Side-chain edits in a nanobody designed against a Bradyrhizobium protein

The site poses a problem of mixed chemistry: nonpolar side chains that favor burial lie among charged groups and backbone atoms that need water or a hydrogen-bonding partner. It belongs to a nuclear transport factor 2 family protein from Bradyrhizobium, and the sequence may cover only one domain.

Target: MTDVLEIIRAYGAAWLEADEAERRRLLQISWSEDGAYEDPTASVVGREALIRHIADFQMRLPRTTIVLASGVDHHHGKFHFLWKMVGPDGQVSAEGRDFGEFDRDGRICRIAGFFGSPPPLPGALVF

Starting nanobody: QVQLVESGGGLVQPGRSLRLSCAASGYTGRIYYEAWYRQAPGKQRELVASIFFFGATVYADSVKGRFTISRDNGKNTVYLQMNSLKPEDTAVYYCNVNGQGYWGQGTQVTVSS

The predicted pose of the binder on its target:
């Protein structure tokens, strides 16, 4: 049984890894072949597409890293954690939250990312 | 209903400038990413410029140093300042919000003598 924290650690390491062969190895451990990654600015399906997406991220935002800002909450194959994006000056440039799912083999098959805190409750949206 | 309305295009001589505007209406989510694309006849649509919510910008190599993307958060509007225009910049220009599949009619830019 692969530990949830080991899988999430390998996934996070892939976002920090500049070497494509090592990034591929980390995602082969952590990401399902057909897994879907989405955030407000991207929708990517498949491990090969995610490998390329991370490379594009690193090219567009050099010396920018993503670090965990919480532990990993999980139940029933679902997980959630907070993260921070740290720019080249060492300052936090963005924050966010990821929800995700594992497949039957314990790899991540879905991430839905959200940037920042939830929006404020508008006055017209009440129960 | 999300609606993206591009404006500011026209016919100009090489070396001149244009400023494109894009207004987004009906979009209820947060805007984290805005971009300009262009499509010339018979070619695929290509990314021209983009801006992330934290201020980082990305430009196609063909427009670096000539084009500038910017936004006015108070007006919910994104702009493309196009300087030193060339005939190769002739295209319909489209804006995009959050990488979504919404496309308006676009605005025609024609650079010709």
């Amino acid at each position: 049984m692969t530990d949830v924290l080991e899988i999430i650690r390998a996934y996070g390491a892939a976002w920090l890894e500049a070497d494509e062969a090592e990034r591929r190895r980390l995602l082969q451990i952590s990401w399902s072949e057909d897994g879907a990654y989405e955030d407000p600015t991207a929708s990517v399906v498949g491990r090969e597409a995610l490998i390329r997406h991370i490379a594009d991220f690193q090219m567009r935002l050099p010396r920018t890293t993503i670090v965990l800002a919480s532990g990993v909450d999980h139940h029933h194959g679902k997980f959630h954690f907070l993260w921070k994006m740290v720019g080249p000056d060492g300052q936090v440039s963005a924050e966010g939250r990821d929800f995700g799912e594992f497949d039957r083999d314990g790899r991540i098959c879905r991430i839905a990312g959200f940037f920042g805190s939830p929006p404020p409750l508008p006055g017209a949206l009440v129960f | 209903q999300v609606q993206l309305v591009e404006s500011g295009g026209g016919l100009v001589q090489p070396g001149r400038s244009l400023r494109l505007s894009c207004a987004a209406s009906g979009y209820t989510g947060r805007i984290y990413y805005e971009a300009w694309y262009r499509q010339a006849p018979g070619k695929q649509r290509e990314l021209v410029a983009s801006i992330f919510f934290f201020g980082a910008t990305v430009y196609a190599d063909s427009v670096k140093g000539r084009f500038t993307i910017s936004r006015d958060n108070g007006k919910n509007t994104v702009y493309l300042q196009m300087n030193s225009l060339k005939p190769e910049d002739t295209a319909v220009y489209y804006c995009n919000v959050n990488g979504q599949g919404y496309w308006g009619q676009g605005t025609q830019v024609t650079v010709s003598s």

Every structure and outcome here is computed, and none is measured in a laboratory. Residues are numbered sequentially along each chain, without an antibody numbering scheme. All edits are in the binder, mostly in its binding loops, CDR1 to CDR3. Each candidate is built from and compared with the template, the leading design at that point. The first template is the starting nanobody, which the model cannot place reliably on the target.

The first candidate changes tyrosine 32 to arginine in CDR1 and phenylalanine 54 to glutamine in CDR2, and predicted affinity decreases. Two aromatic rings give way to flexible polar chains, but neither design has a dependable position, so contacts cannot explain the result.

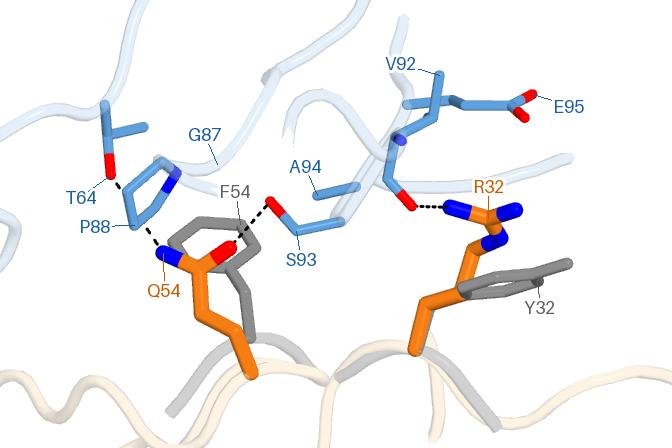
Arg32 and Gln54 near target Val92 to Glu95, with the old binder overlaid on the new pose, old side chains in gray, new ones in orange and target residues in blue. In every panel, a dashed line is a polar contact in that particular model; the text follows the consensus of the predictions, so the two can differ.

Pairing tyrosine 32 to arginine with phenylalanine 54 to leucine also makes computed binding go down. Position 54 stays nonpolar this time, yet the placement remains uncertain and the template stands.

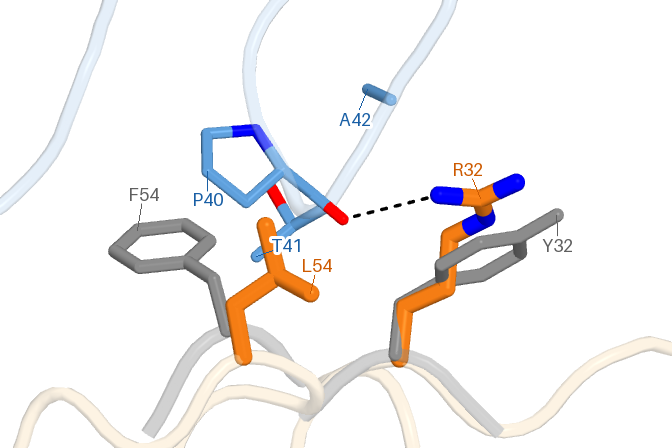
Arg32 and Leu54 with target Pro40, Thr41 and Ala42, the old binder overlaid on the new pose.

With phenylalanine 52 to tryptophan and phenylalanine 54 to leucine, both in CDR2, predicted binding is stronger. A defined interface appears: Trp52 rests against target Leu61 and Ser93, and Leu54 lies along the target strand from Val92 to Glu95. The larger ring plausibly anchors the loop, though neither edit is tested alone. Both enter the template.

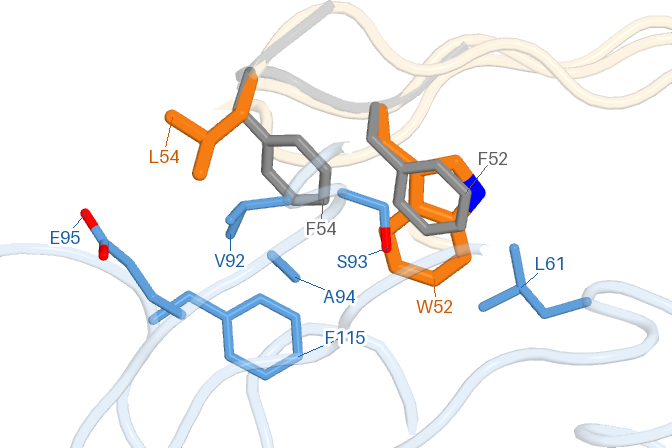
Trp52 and Leu54 with target Leu61, Val92 to Glu95 and Phe115, the old binder overlaid on the new pose.

Changing tyrosine 32 to tryptophan and phenylalanine 53 to leucine lowers predicted affinity sharply. In the template, Tyr32 contacts target Pro40 and Phe115 and hydrogen-bonds to the backbone of the latter, while Phe53 covers target Ala94, Phe115 and Gly116. The candidate has no reliable placement, suggesting that at least one of these rings matters to the fit.

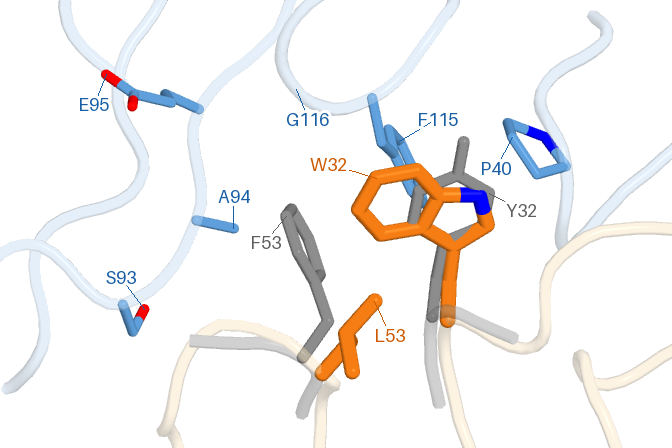
Trp32 and Leu53 with target Pro40, Ala94, Phe115 and Gly116.

Tyrosine 32 to leucine with phenylalanine 53 to tyrosine gives a candidate that is less likely to bind, by the model. Its position is again uncertain. Leucine cannot form a side-chain hydrogen bond to the target backbone, a possible cause that is not separable from the added hydroxyl at 53.

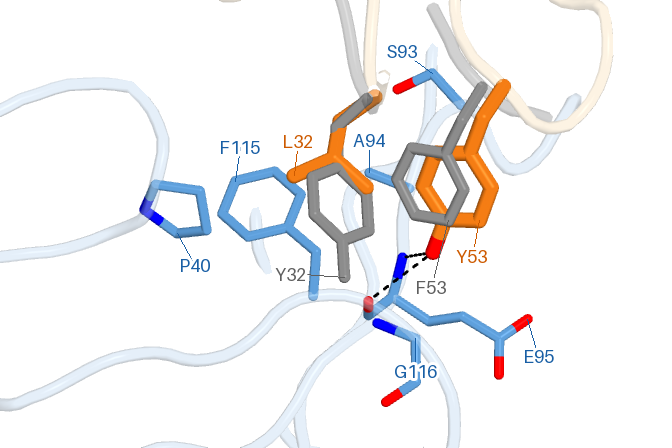
Leu32 and Tyr53 with target Pro40, Ala94, Glu95 and Phe115.

After tyrosine 32 to asparagine and, in CDR3, asparagine 98 to serine, computed binding goes far down. The model no longer settles on an arrangement. Binder Asn98 only grazes target Pro40 and Thr41 in the template, so losing the Tyr32 ring is the likelier cause.

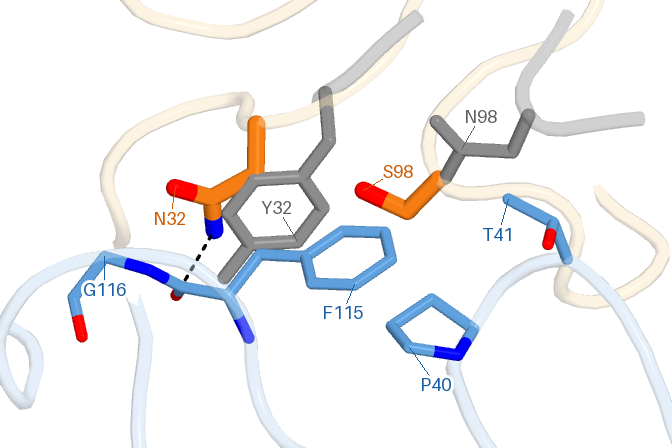
Asn32 and Ser98 with target Pro40, Thr41 and Phe115.

Leucine 54 to tyrosine and alanine 56 to proline make predicted binding much weaker. The template residues both touch target Ser93, and the candidate loses its defined position against that strand. Proline may distort CDR2, or the tyrosine may fit poorly.

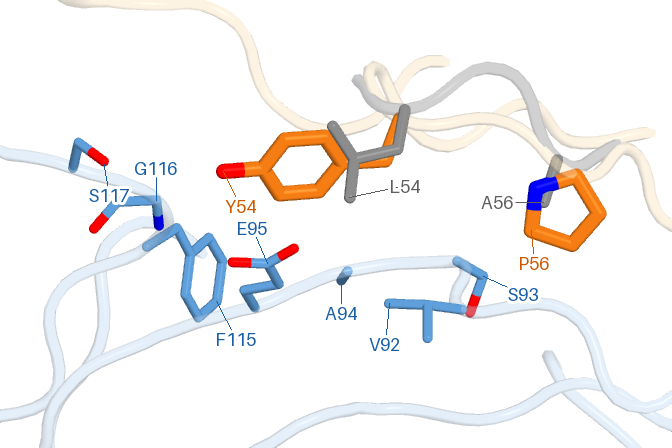
Tyr54 and Pro56 with target Val92 to Glu95.

For tryptophan 52 to phenylalanine with asparagine 98 to lysine, predicted affinity decreases greatly. The indole that meets target Leu61 and Ser93 is gone, and the placement becomes unreliable. This fits an anchoring role for Trp52, although the new positive charge may also contribute.

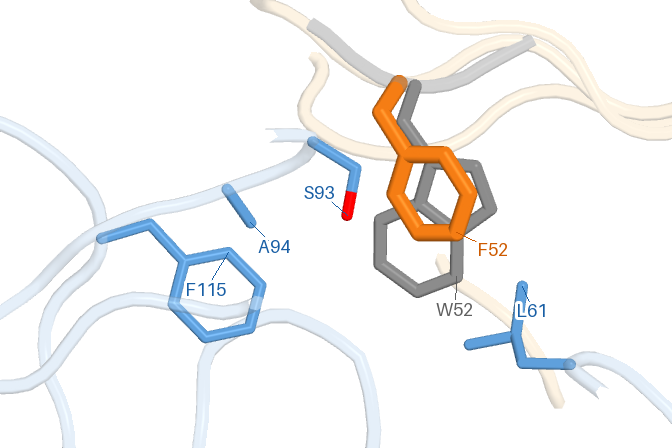
Phe52 with target Leu61, Ser93, Ala94 and Phe115.

Computed binding goes down with tyrosine 33 to glutamine in CDR1 and tryptophan 52 to asparagine. Gln33 meets target Thr41 more fully than the tyrosine does, and Asn52 trades nonpolar contact for a hydrogen bond to the target Ser93 backbone. However, binder Tyr32 loses its hydrogen bond, and Phe53 and Leu54 leave target Ala94 and Val92, respectively. The polar gain apparently does not repay the loosening.

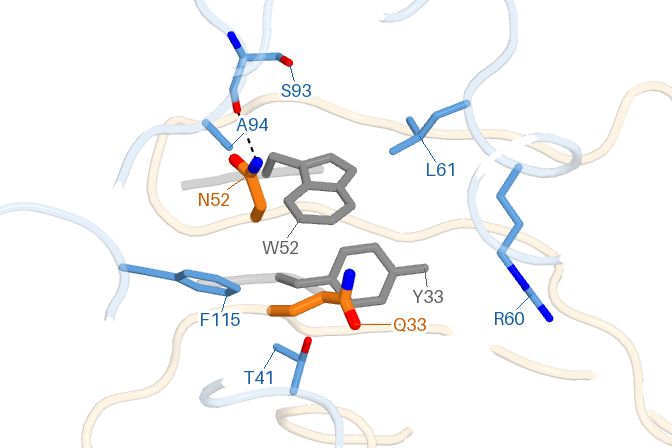
Gln33 and Asn52 with target Thr41, Arg60, Leu61 and Ser93.

Valine 58 to tyrosine in CDR2 and glycine 99 to asparagine in CDR3 increase predicted affinity. Both old residues only skim the target. Tyr58 now lies against target Arg60, whose long, flat-ended side chain suits a ring, and Asn99 contacts target Thr41 and hydrogen-bonds to its backbone. Binder Trp52 also reaches target Phe115. Either edit may be responsible, and the template adopts both.

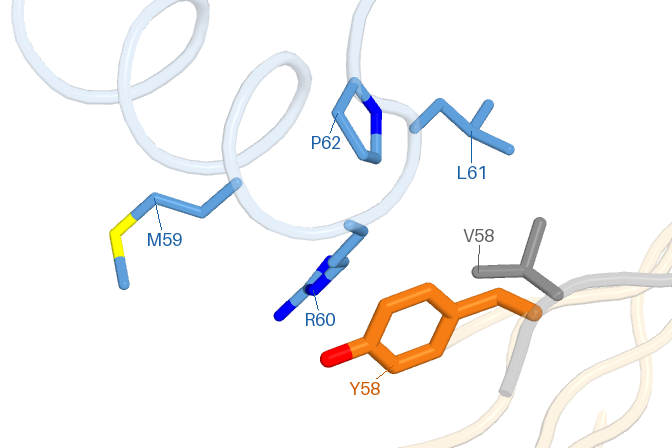
Tyr58 with target Met59, Arg60, Leu61 and Pro62.

Tyrosine 33 to aspartate with phenylalanine 53 to tyrosine leaves predicted binding about the same. Asp33 turns a marginal contact into a salt bridge with target Arg60. Tyr53 hydrogen-bonds to the target Glu95 backbone but gives up target Phe115 and Gly116, and binder residues 54, 56 and 99 also shed contacts. Gains and losses seem to cancel, and the template is unchanged.

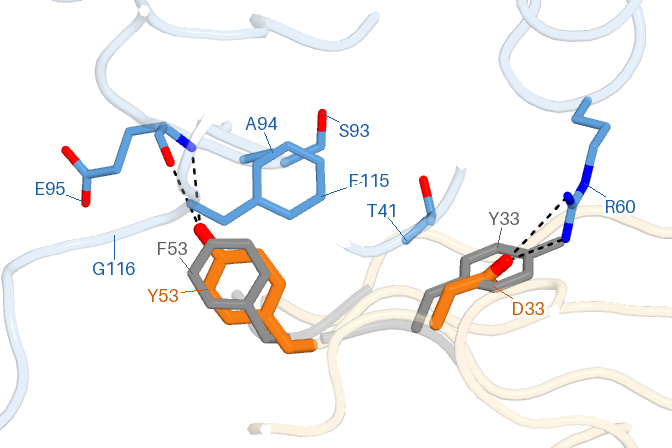
Asp33 and Tyr53 with target Arg60, Ala94, Glu95 and Phe115.

Phenylalanine 53 to tryptophan and leucine 54 to phenylalanine send computed binding far up. Trp53 keeps target Ala94 and Phe115. The restored Phe54 exchanges target Val92 and Glu95 for Leu61 and Met85, while binder Trp52 moves from target Met85, Ser93 and Phe115 onto Phe57. Binder Tyr58 adds target Met59. The adjacent rings appear to share out the nonpolar surface more effectively, and this candidate becomes the template.

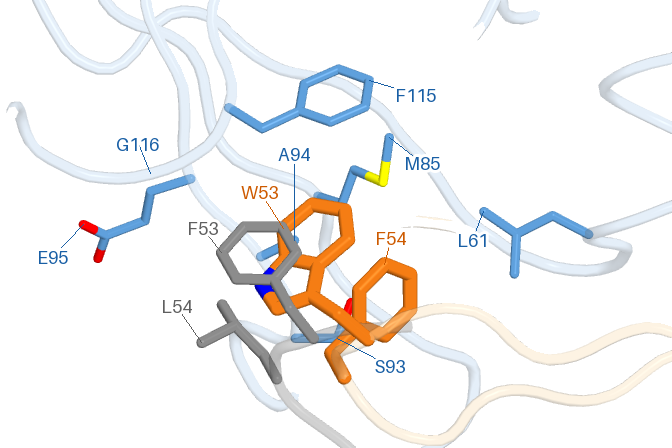
Trp53 and Phe54 with target Leu61, Met85, Ala94 and Phe115.

With tyrosine 32 to arginine and phenylalanine 54 to glycine, the binder is far less likely to bind, by the model. Arg32 preserves the tyrosine's contacts, including the hydrogen bond, but Gly54 has no side chain to cover target Leu61 and Met85. Binder Trp53 picks up target Trp83 and Met85, while CDR3 loosens from target Thr41. The missing ring at 54 is the likelier cause.

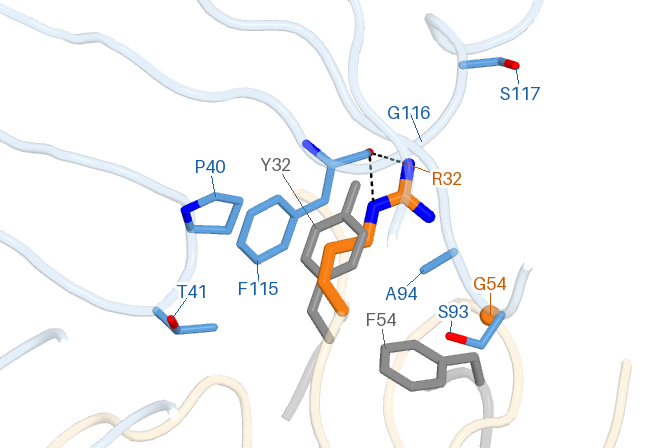
Arg32 and Gly54 with target Pro40, Ser93, Ala94 and Phe115.

Predicted binding is weaker after asparagine 98 to glutamate and asparagine 99 to methionine. Glu98 lacks the asparagine's close contact with target Pro40 and Thr41, and Met99 touches target Thr41 without the hydrogen bond. Binder Arg30 also loses target Ser117 and Pro119. Short, neutral amides seem better suited here.

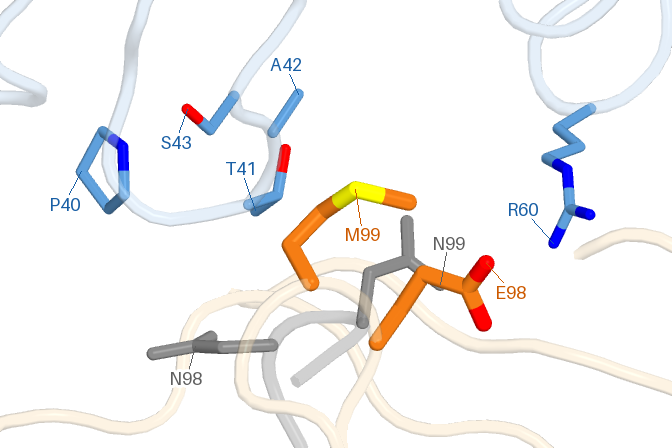
Glu98 and Met99 with target Pro40, Thr41 and Arg60.

Arginine 30 to isoleucine in CDR1, together with tyrosine 58 to valine, decreases predicted affinity steeply. Arg30 hydrogen-bonds to the target Ser117 backbone and lies against target Pro119, whereas Ile30 only brushes that proline. Val58 keeps target Arg60 but trades Met59 for Pro62. The binder shifts, and its framework Leu47 leaves target Arg60, suggesting that one or both original residues hold the orientation.

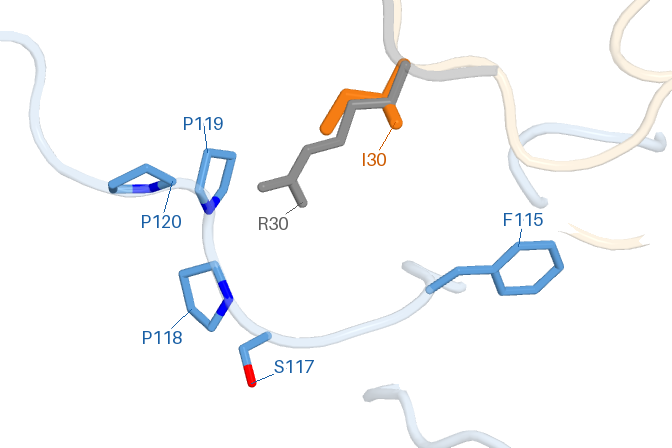
Ile30 with target Phe115 and Ser117 to Pro120.

Tyrosine 32 to isoleucine and phenylalanine 54 to leucine bring computed binding far down. Ile32 retains contact with target Phe115 but loses the hydrogen bond and target Pro40. Leu54 leaves target Leu61 and Met85, and binder Trp52 withdraws from target Phe57. The aliphatic replacements remain nonpolar, so shape and hydrogen bonding probably matter too.

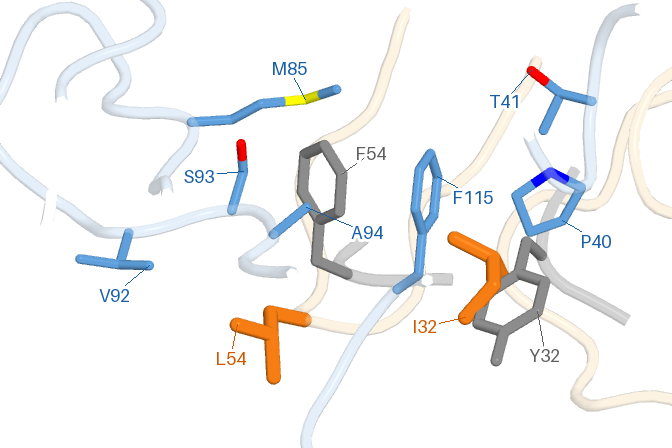
Ile32 and Leu54 with target Pro40, Met85, Val92 to Ala94 and Phe115.

Tryptophan 53 to phenylalanine with tyrosine 58 to histidine yields weaker predicted binding. His58 still meets target Met59 and Arg60, but Phe53 makes only slight contact with target Ala94 and Phe115. This points tentatively to the smaller ring at 53.

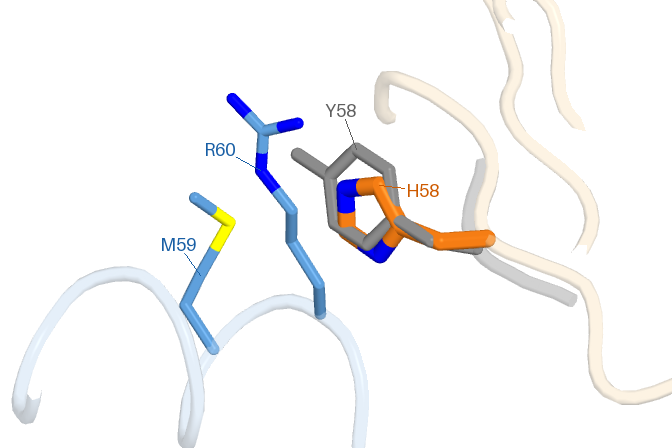
His58 with target Met59 and Arg60.

The best design overall is the template carrying Trp52, Trp53, Tyr58 and Asn99, with position 54 back at its original phenylalanine. Its predicted binding is far stronger than that of the start, and the model places it with confidence.

Final nanobody: QVQLVESGGGLVQPGRSLRLSCAASGYTGRIYYEAWYRQAPGKQRELVASIWWFGATYYADSVKGRFTISRDNGKNTVYLQMNSLKPEDTAVYYCNVNNQGYWGQGTQVTVSS

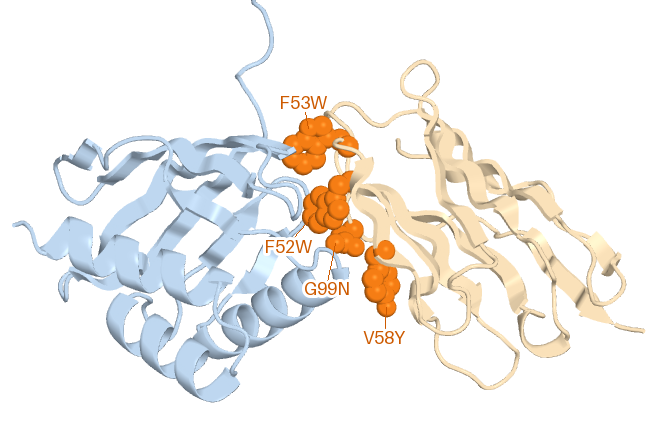
The whole final complex, with the target in pale blue, the binder in pale orange and side chains that differ from the start as orange spheres.

For this target, the predictions favor an aromatic CDR2 core: Trp52 against target Phe57 and Leu61, Trp53 against target Ala94 and Phe115, and Phe54 against target Leu61, Met85, Ser93 and Ala94. Target Arg60 is met by binder Tyr58, Leu47 and a hydrogen bond from Tyr33. Around this core, they favor side chains that can bond to the target backbone, with Arg30 reaching target Ser117, Tyr32 reaching target Phe115 and Asn99 reaching target Thr41, beside a compact Asn98. They disfavor shrinking the core rings, removing those hydrogen bonds, or trading nonpolar contact for a polar bond, which brings no predicted gain here. Because the edits come in pairs, each single-position preference remains an inference.